# Binder substitutions against a Bacillaceae protoglobin

The target is protoglobin from Bacillaceae.

Target sequence: MKLLKRKKSAVITEKPMEVDRKDVRLKIDKSSDFYKQIQMVHLKQEDLIQLRRLKPLVENNIQGIVNQFYKNLEHESSLMDIIEDNSSIERLKQTLTVHIQEMFNGQIDDAFLEKRLKIANIHFRIGLEPKWYMCAFQDLLFSLMKLINNHTESKEDFYLAIDATRKY

Starting binder: SDIPDLMRIARKIFRKLMREFRKEVKEIEEEPEDDGDGDGEEKAQKAFAKLFINLEYLLLEALAVVARRILN

The two are predicted to dock like this:
């Protein structure tokens, strides 16, 4: 057995799902004008496999992530006005929950792209300022990276590193 | 660890995408209104959709890098 030194301070509470290549799909029409304008950053089938392996972890923690996301936004009166005029917080939480969960399905195809385009057009139509979208992206990335890392290694080291990076 | 570097790289790419988006919107606003093929709102909507989708893929890639490190 290994030495008494255990470097991991966190225990993985969710076992990664077993996933093989038939469970994921990466198929986008690369001949389309829209695809040619996308700056895809080398997303590969192996990437989708790893994301899907984390689906149970995300599903079991998504409510906390979504709740914190909207709590972070409630201090902005102009954004809260837009939300109250167009929807309810609870409906927006449900929509964001599905949005995030789909990122971990491993299904990146034309149907995925079409759904994301519809979401993008809704954000454009309601007049959401780009600065709010920037804040949302950074908050969501940070929350999801923290979730994934905190269940596998030292939470303190991961949090300090991410927080320092955000400030610069 | 490579996680702080990944966040820094993602923010750099994010800022680049935002600059390209702002430039594209500014060019659309500077188009003459009597241009027969100038649908400024449709062009701005497409520019925003491109930004949104690029950010979605950036998010997916960054998360996949973290996932690969943790699971492998």
């Amino acid at each position: 057995m290994k030495l008494l030194k255990r470097k991991k301070s966190a225990v993985i509470t969710e076992k990664p799902m077993e996933v093989d290549r038939k469970d994921v799909r990466l198929k986008i029409d690369k001949s389309s004008d829209f695809y040619k304008q996308i700056q895809m950053v080398h997303l590969k089938q192996e990437d989708l496999i790893q994301l899907r392996r984390l689906k149970p972890l995300v599903e079991n923690n998504i409510q906390g992530i979504v709740n914190q996301f909207y709590k972070n936004l409630e201090h902005e009166s102009s954004l809260m006005d837009i939300i109250e005029d167009n929807s309810s917080i609870e409906r927006l939480k449900q929509t964001l929950t599905v949005h995030i969960q789909e990122m971990f399905n491993g299904q990146i195809d034309d149907a995925f792209l079409e759904k994301r385009l519809k979401i993008a057009n809704i954000h454009f139509r309601i007049g959401l300022e780009p600065k709010w979208y920037m804040c949302a992206f950074q908050d969501l990335l940070f929350s999801l990276m923290k979730l994934i890392n905190n269940h596998t290694e030292s939470k303190e080291d991961f949090y300090l590193a991410i927080d320092a990076t955000r400030k610069y | 660890s490579d996680i702080p570097d990944l966040m820094r790289i993602a923010r750099k790419i994010f800022r680049k995408l935002m600059r390209e988006f702002r430039k594209e919107v500014k060019e659309i606003e500077e188009e003459p209104e009597d241009d027969g093929d100038g649908d400024g709102e449709e062009k701005a909507q497409k520019a925003f959709a491109k930004l949104f989708i690029n950010l979605e893929y950036l998010l997916l890639e960054a998360l996949a890098v973290v996932a690969r490190r943790i699971l492998n």

Every structure and every verdict on binding below is a computed prediction of interface quality, with no experiment behind it.

## Helix 2 across the central groove

Round 1 makes E56H and Y57W in the middle of the binder's helix 2. With both in place, the binder is predicted to outperform the starting design, and both are carried forward. Glu56 hydrogen-bonds to target His99 and forms a salt bridge with target Arg116. His56 keeps the hydrogen bond, gives up the salt bridge, and packs against His99, Arg116 and Phe137. Tyr57 lies against target Ile28, Ile38, Leu43 and Ile108; Trp57 keeps Ile38 and Ile108, adds Phe112, and both packs on and hydrogen-bonds to Gln37. Tryptophan's larger aromatic surface may help, but the pair is not separated.

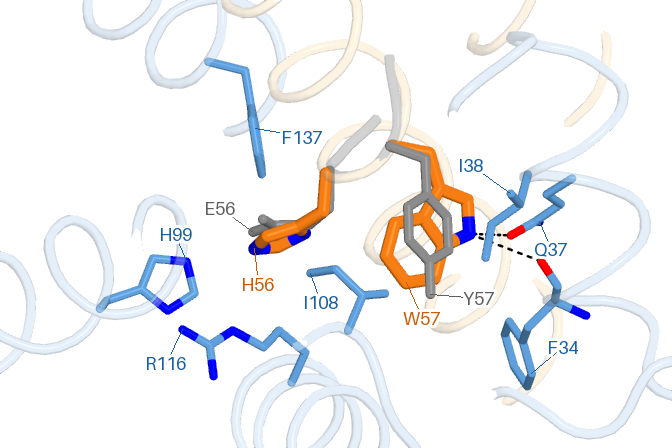
Close-up of Y57W and E56H, with the old side chains in gray, the new ones in orange and target residues including Gln37, Ile38, His99, Arg116 and Phe137 in blue. Each close-up shows one of several predicted models, with close polar atoms joined by dashes; only those that persist from model to model count as bonds in the text.

Round 2 tries P4Q near the start of helix 1 and L63I in helix 2. Once these are made, the binder is expected to grip the target about as tightly as the running best does, so neither is kept. Pro4 has no steady target contact, and Gln4 only grazes Asp157. Leu63 packs on target Phe104, Leu141 and Leu144; Ile63 keeps all three and adds Leu51 and Ile148. The likely reason for the tie is that one greasy side chain replaces another of the same size.

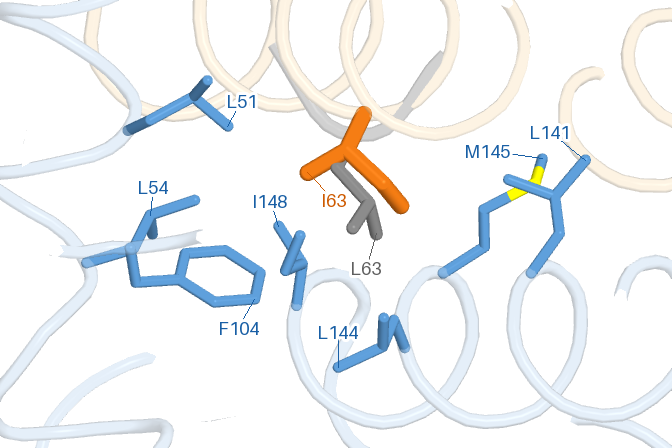
Close-up of L63I, with target residues including Leu51, Phe104, Leu141, Leu144 and Ile148.

Round 3 combines E41D, L55V, L59R and A64V, all in helix 2. If the binder undergoes these substitutions, its complex with the target is predicted to form less readily, and the running best stands. Asp41 still touches target Phe124, and Val64 still touches Asp47 and Leu51. Val55 keeps Phe137 but loses Met134. Leu59 sits among Met103, Phe137 and Leu141, and Arg59 loses Leu141. Placing a charge in this greasy setting is a plausible cost, though the other three changes could contribute.

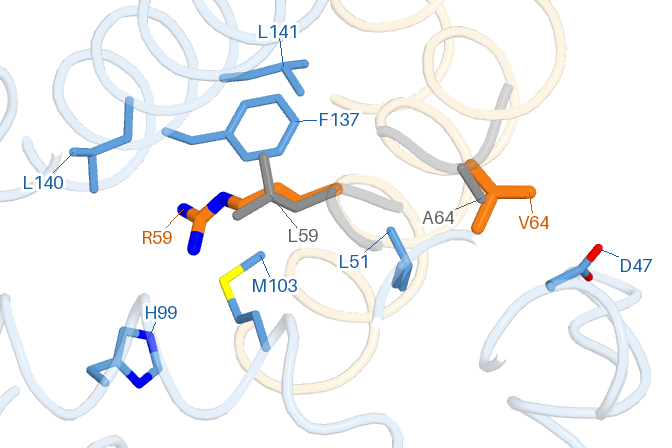
Close-up of L59R and A64V, with target residues including Asp47, Leu51, Met103, Phe137 and Leu141.

Round 4 pairs F52L with R68A, toward the two ends of helix 2's contact surface. The resulting variant is predicted to bind about the same, and the running best is unchanged. Phe52 packs on target Ile119, Ala120 and Phe137, whereas Leu52 touches Ala120 and Tyr133. Arg68 forms a salt bridge with Asp47 and lies on Gln50; Ala68 retains only the Gln50 contact. The contacts alone do not explain why losing the salt bridge carries no visible penalty.

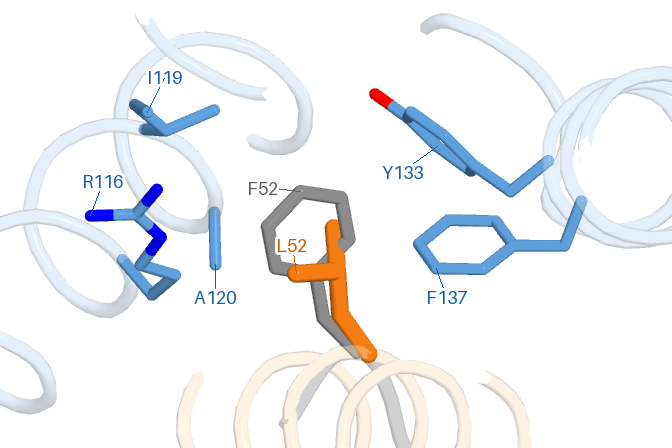
Close-up of F52L, with target residues Arg116, Ile119, Ala120, Tyr133 and Phe137.

## The Phe124 pocket and the Asp47 edge

Round 5 brings together P4V, F48Y, E61D and A64M. With them in place, the binder is predicted to underperform the running best, and none is kept. Val4 gains a contact with target Asp157. Phe48 packs on Ala120, His123, Phe124 and Tyr133, while Tyr48 keeps only Phe124 and adds Pro130. Glu61 touches Val41 and Leu43 with its negative charge close to that of Asp47; the shorter Asp61 only grazes Val41. Met64 keeps Asp47 and Leu51 and reaches Leu43. The weakened packing at position 48 may matter, but four changes came together.

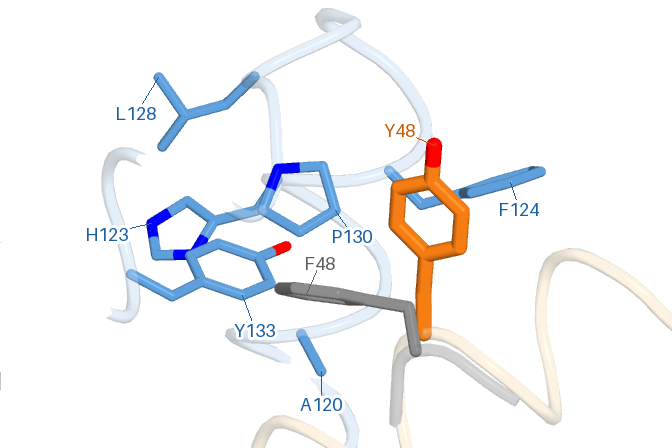
Close-up of F48Y, with target residues including Ala120, His123, Phe124, Pro130 and Tyr133.

Round 6 makes F48L and L60V in helix 2. Once both are made, the binder is expected to grip the target more loosely than the running best does, which therefore stays. Leu48 holds Phe124 and Tyr133 and gains Pro130, but loses Ala120 and His123. Val60 keeps Leu43 and Met103 and loses the target's Leu51. Both side chains are smaller than those they replace, so the probable cause is less buried greasy surface, with the share of each unknown.

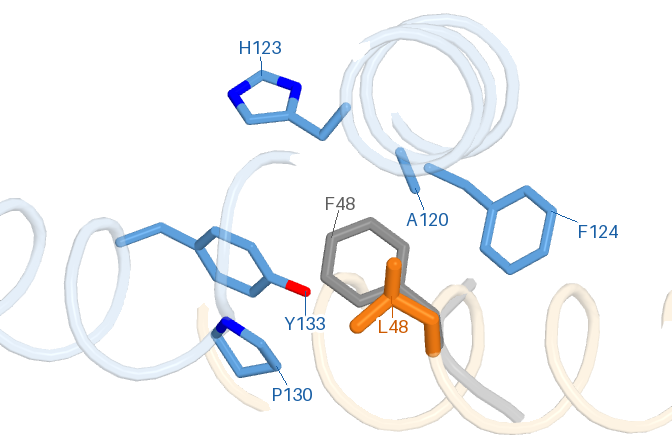
Close-up of F48L, with target residues Ala120, His123, Phe124, Pro130 and Tyr133.

Round 7 introduces F48W, F52D, L58I and L60K. If the binder undergoes all four, its complex is predicted to form far less readily, and the running best remains. Trp48 has more neighbors than Phe48, including target Leu128 and Glu129, but gives up Ala120. Asp52 swaps greasy packing for a salt bridge with Arg116 and a hydrogen bond to Tyr133. Ile58 moves from a faint touch on Val41 to Tyr168. Lys60 remains among Leu43 and Leu51 and hydrogen-bonds to the backbone of Met103. Charges at two largely greasy positions are a likely burden, despite the new polar contacts.

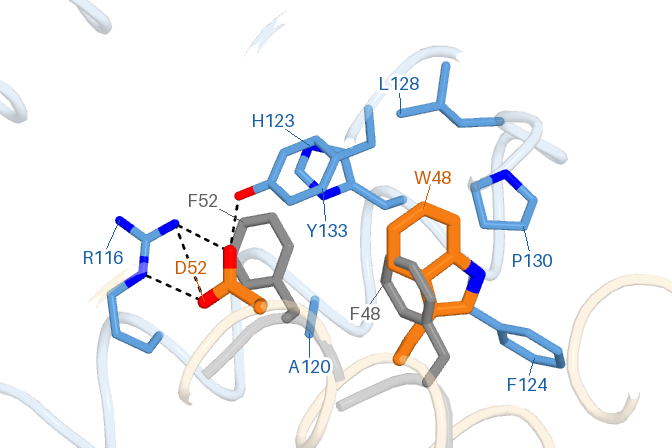
Close-up of F48W and F52D, with target residues including Arg116, Ala120, Phe124, Pro130 and Tyr133.

Round 8 tests R19H in helix 1 and E61Q in helix 2. This variant is predicted to bind about the same, so the running best is not replaced. Neither Arg19 nor His19 has a steady target contact. Gln61 rests on target Val41 and Leu43 just as Glu61 does, but without a negative charge near Asp47. Removing that like charge apparently brings little by itself when nothing attractive takes its place.

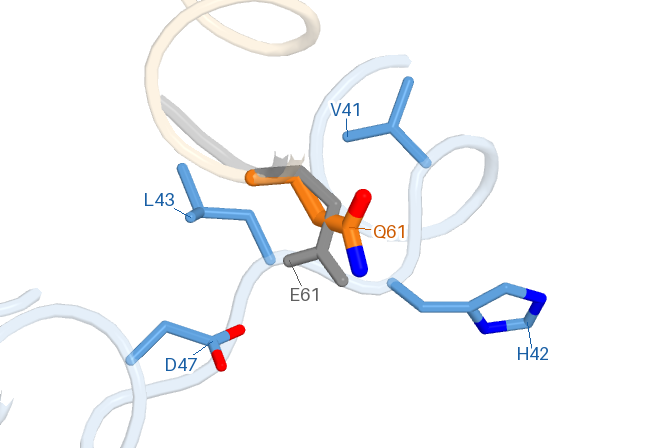
Close-up of E61Q, with target residues Val41, His42, Leu43 and Asp47.

Round 9 puts D2L and F14L in helix 1 alongside E61K and I70V in helix 2. With these in place, the binder is predicted to outperform the running best, and all four are carried forward. Residue 2 has no steady target contact before or after. Leu14 keeps target Met134 and Gln138 but drops Phe137 and Leu141. Val70 keeps Ile148. Lys61 holds Val41 and Leu43, forms a salt bridge with Asp47, and hydrogen-bonds to the backbone of His42. The opposite charge facing Asp47 is the clearest candidate for the gain, though no variant isolates it.

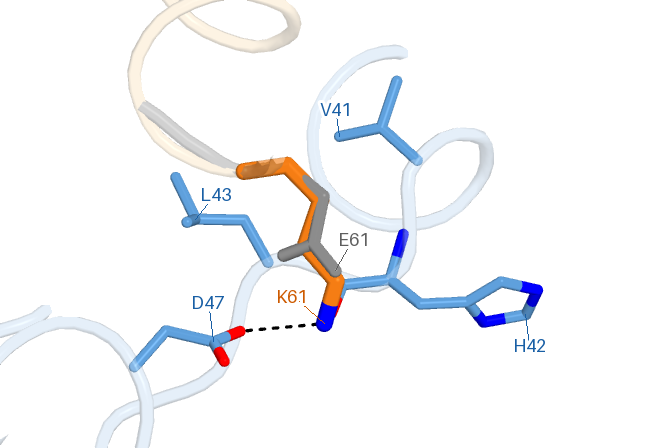
Close-up of E61K, with target residues Val41, His42, Leu43 and Asp47.

## Both ends of the helical pair

Round 10 makes L6M in helix 1 and A44K in helix 2. Once they are made, the binder is expected to hold the target about as tightly as the running best does, and neither is kept. Met6 packs on target Met145 as Leu6 does, and Lys44 stays against Phe124 as Ala44 does. Similar greasy character at position 6 plausibly accounts for its tolerance.

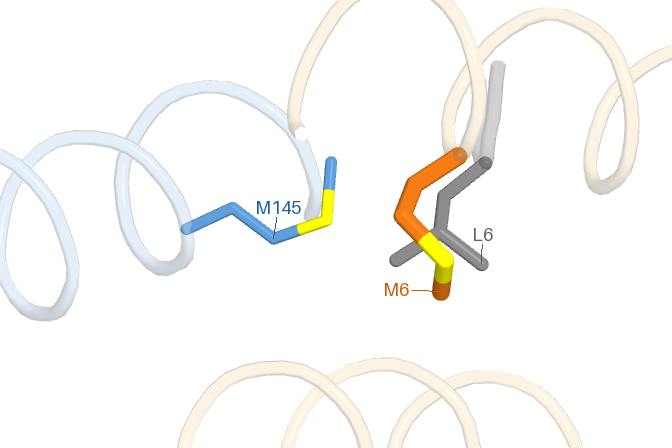
Close-up of L6M, with target residue Met145.

Round 11 repeats A44K and adds L71F near the end of helix 2. If the binder undergoes this pair, its complex is predicted to form as readily as before, so the running best stands. Lys44 again keeps Phe124. Leu71 packs on target Pro16, Gln50, Arg53 and Leu54; Phe71 keeps Pro16 and Leu54 and exchanges the other two for Thr152. The ring remains greasy, which may be enough here.

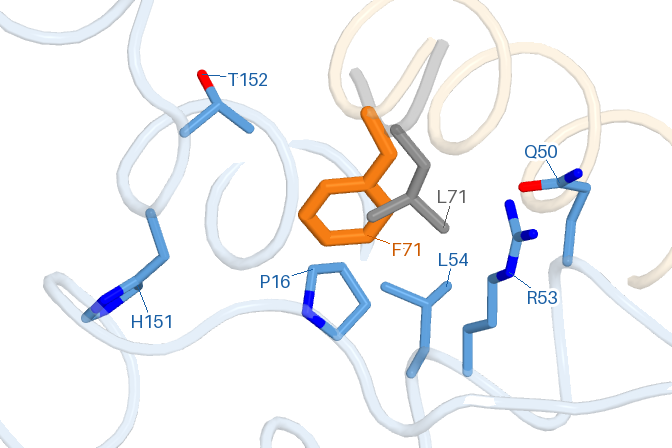
Close-up of L71F, with target residues including Pro16, Gln50, Arg53, Leu54 and Thr152.

Round 12 combines M18Q in helix 1 with E41Q, A64Y and L71M in helix 2. The variant is predicted to bind far worse, and the running best holds. Gln18 keeps target Met134 but loses Pro130. Gln41 still touches Phe124. Tyr64 keeps Asp47, loses Leu51 and gains Gln50, while Met71 loses only Gln50. The bulky tyrosine replacing a small alanine is a reasonable suspect, but the contacts do not settle which change does the harm.

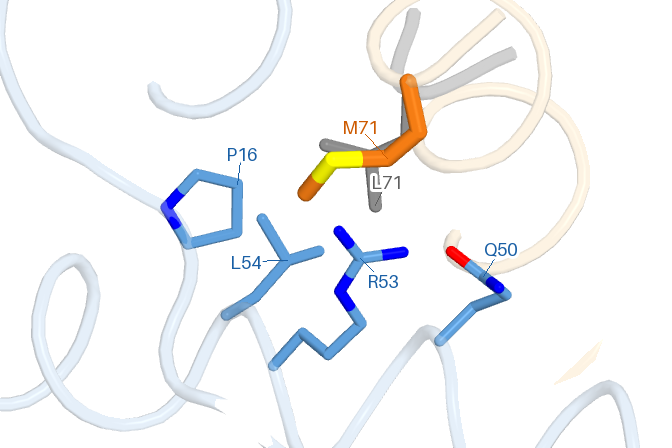
Close-up of L71M, with target residues Pro16, Gln50, Arg53 and Leu54.

## Helix 1 and the Gln37 contact

Round 13 tries L14G in helix 1 and L51V in helix 2. With both in place, the binder is predicted to underperform the running best, and neither is kept. Leu14 packs on target Met134 and Gln138; Gly14, with no side chain to offer, barely reaches Met134. Val51 loses the contact with Met134 that the binder's Leu51 makes. Both changes strip greasy surface from the same neighborhood, which probably explains the drop.

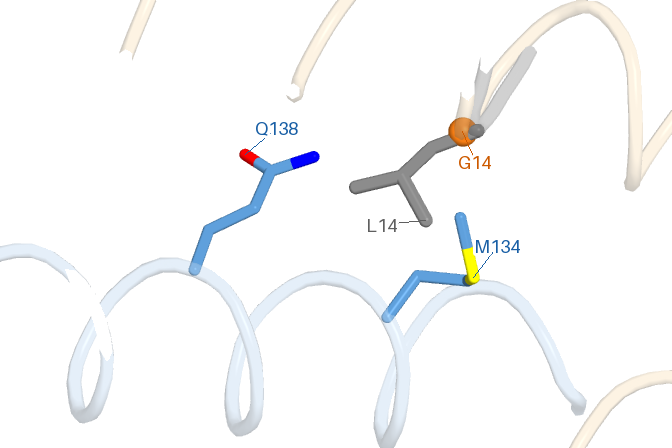
Close-up of L14G, with target residues Met134 and Gln138.

Round 14 makes L14N and N54L. Once these are made, the binder is expected to grip the target far more loosely than the running best does, which is retained. Asn14 trades packing on target Met134 and Gln138 for a hydrogen bond to Gln138. Leu54 keeps Gln37 and adds Met40. Nearby in helix 1, Ile3 loses Phe142, and Met7 loses Gln138 and Leu141. A polar side chain at position 14 is a likely weakness, but the contribution of N54L is unclear.

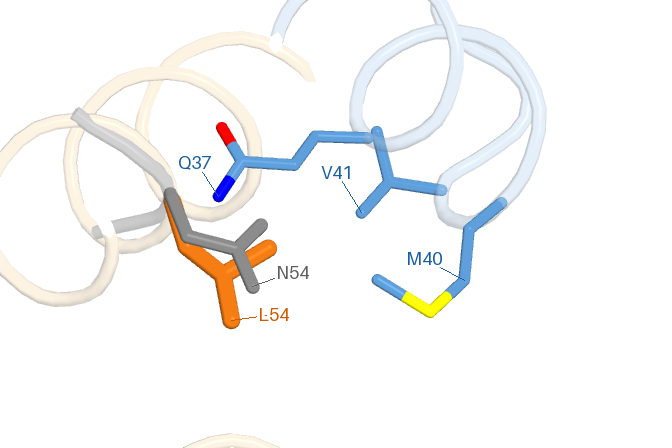
Close-up of N54L, with target residues Gln37, Met40 and Val41.

Round 15 brings in I3S, K50M, W57M and L60F. If the binder undergoes all four, its complex is predicted to form far less readily, and the running best is untouched. Ser3 hydrogen-bonds to target Asn149 but loses Phe142 and Met145. Met50 packs on Asp33, Phe34 and Gln37 without Lys50's backbone hydrogen bond to Gln37. Met57 keeps only Ile38, losing Trp57's hydrogen bond to Gln37. Phe60 keeps its old neighbors and adds Ile108 and Phe112. Losing the broad tryptophan ring is a probable part of the cost.

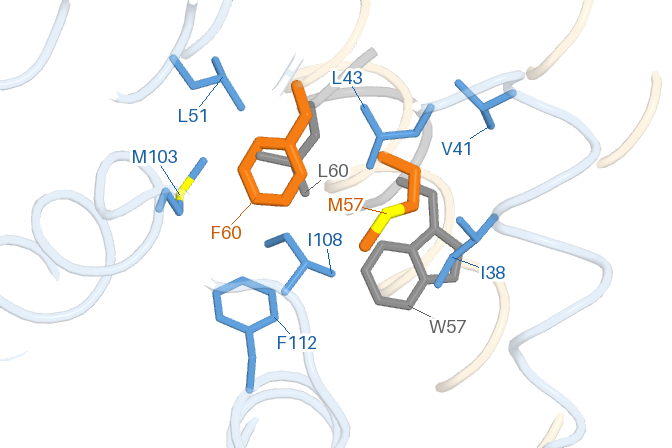
Close-up of W57M and L60F, with target residues including Ile38, Leu43, Met103, Ile108 and Phe112.

Round 16 makes I3V, M7W and R11Y in helix 1 and K50Y in helix 2. This variant is predicted to bind far worse, so the running best does not change. Val3 only grazes target Met145, Asn149 and Ala161. Trp7 keeps Phe142 but loses Gln138, Leu141 and Met145. Tyr11 loses Arg11's hydrogen bond to Gln138, while Tyr50 keeps the backbone hydrogen bond to Gln37. Reduced packing along helix 1 is the likeliest reason, shared among several changes.

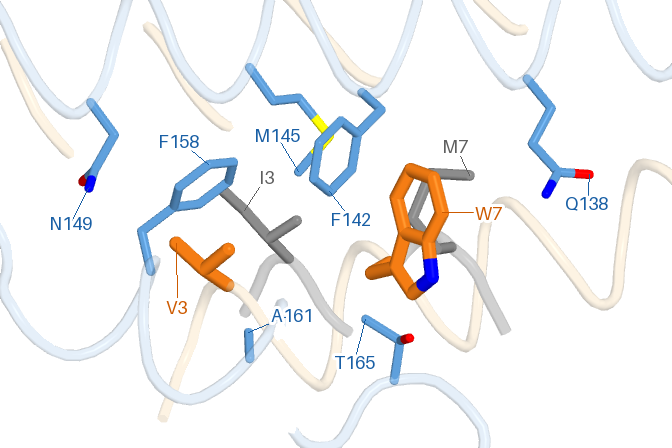
Close-up of M7W and I3V, with target residues including Gln138, Phe142, Met145, Asn149 and Ala161.

The best design overall is the one from round 9, carrying E56H, Y57W, D2L, F14L, E61K and I70V. It is predicted to bind better than the starting design.

Final binder: SLIPDLMRIARKILRKLMREFRKEVKEIEEEPEDDGDGDGEEKAQKAFAKLFINLHWLLLKALAVVARRVLN

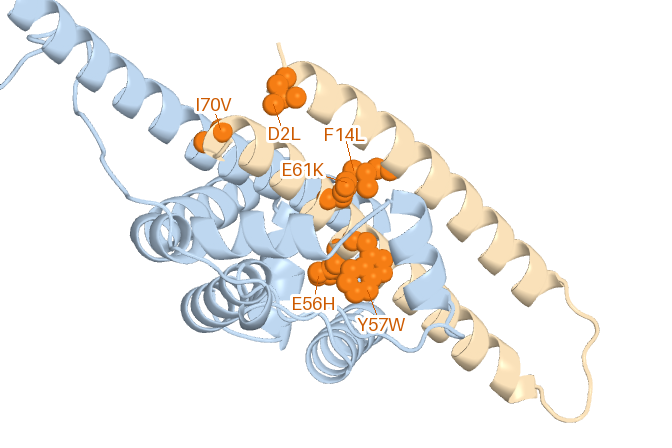
The whole final complex, with the target in pale blue, the binder in pale orange and the side chains that differ from the start as orange spheres.

## What this target wants from a binder

The predictions favor a greasy helix 2 seated in the target's groove. Position 48 favors phenylalanine, near target Ala120, His123, Phe124 and Tyr133: tyrosine, leucine and tryptophan all appear in weaker variants, always with other changes. Leucine looks best at 60, near Leu43, Leu51 and Met103, and also at 59, where arginine appears in a weaker design. Position 57 appears to suit tryptophan, which reaches Gln37 and Phe112. Position 64 seems to want a small alanine, since valine, methionine and tyrosine all accompany losses.

Beside Asp47, position 61 favors a positive charge: lysine arrives with a gain, glutamine is neutral, and aspartate accompanies a loss. The salt bridge from Arg68 appears dispensable.

On helix 1, the predictions favor leucine at 14 over glycine or asparagine, and greasy Ile3 and Met7 against Phe142 and Met145. Positions 6, 44 and 63 tolerate the modest changes tried. The main things to avoid are charges among greasy neighbors, lost bulk at 14 and 48, and added bulk at 64. Because most substitutions came in groups, these remain leanings rather than rules.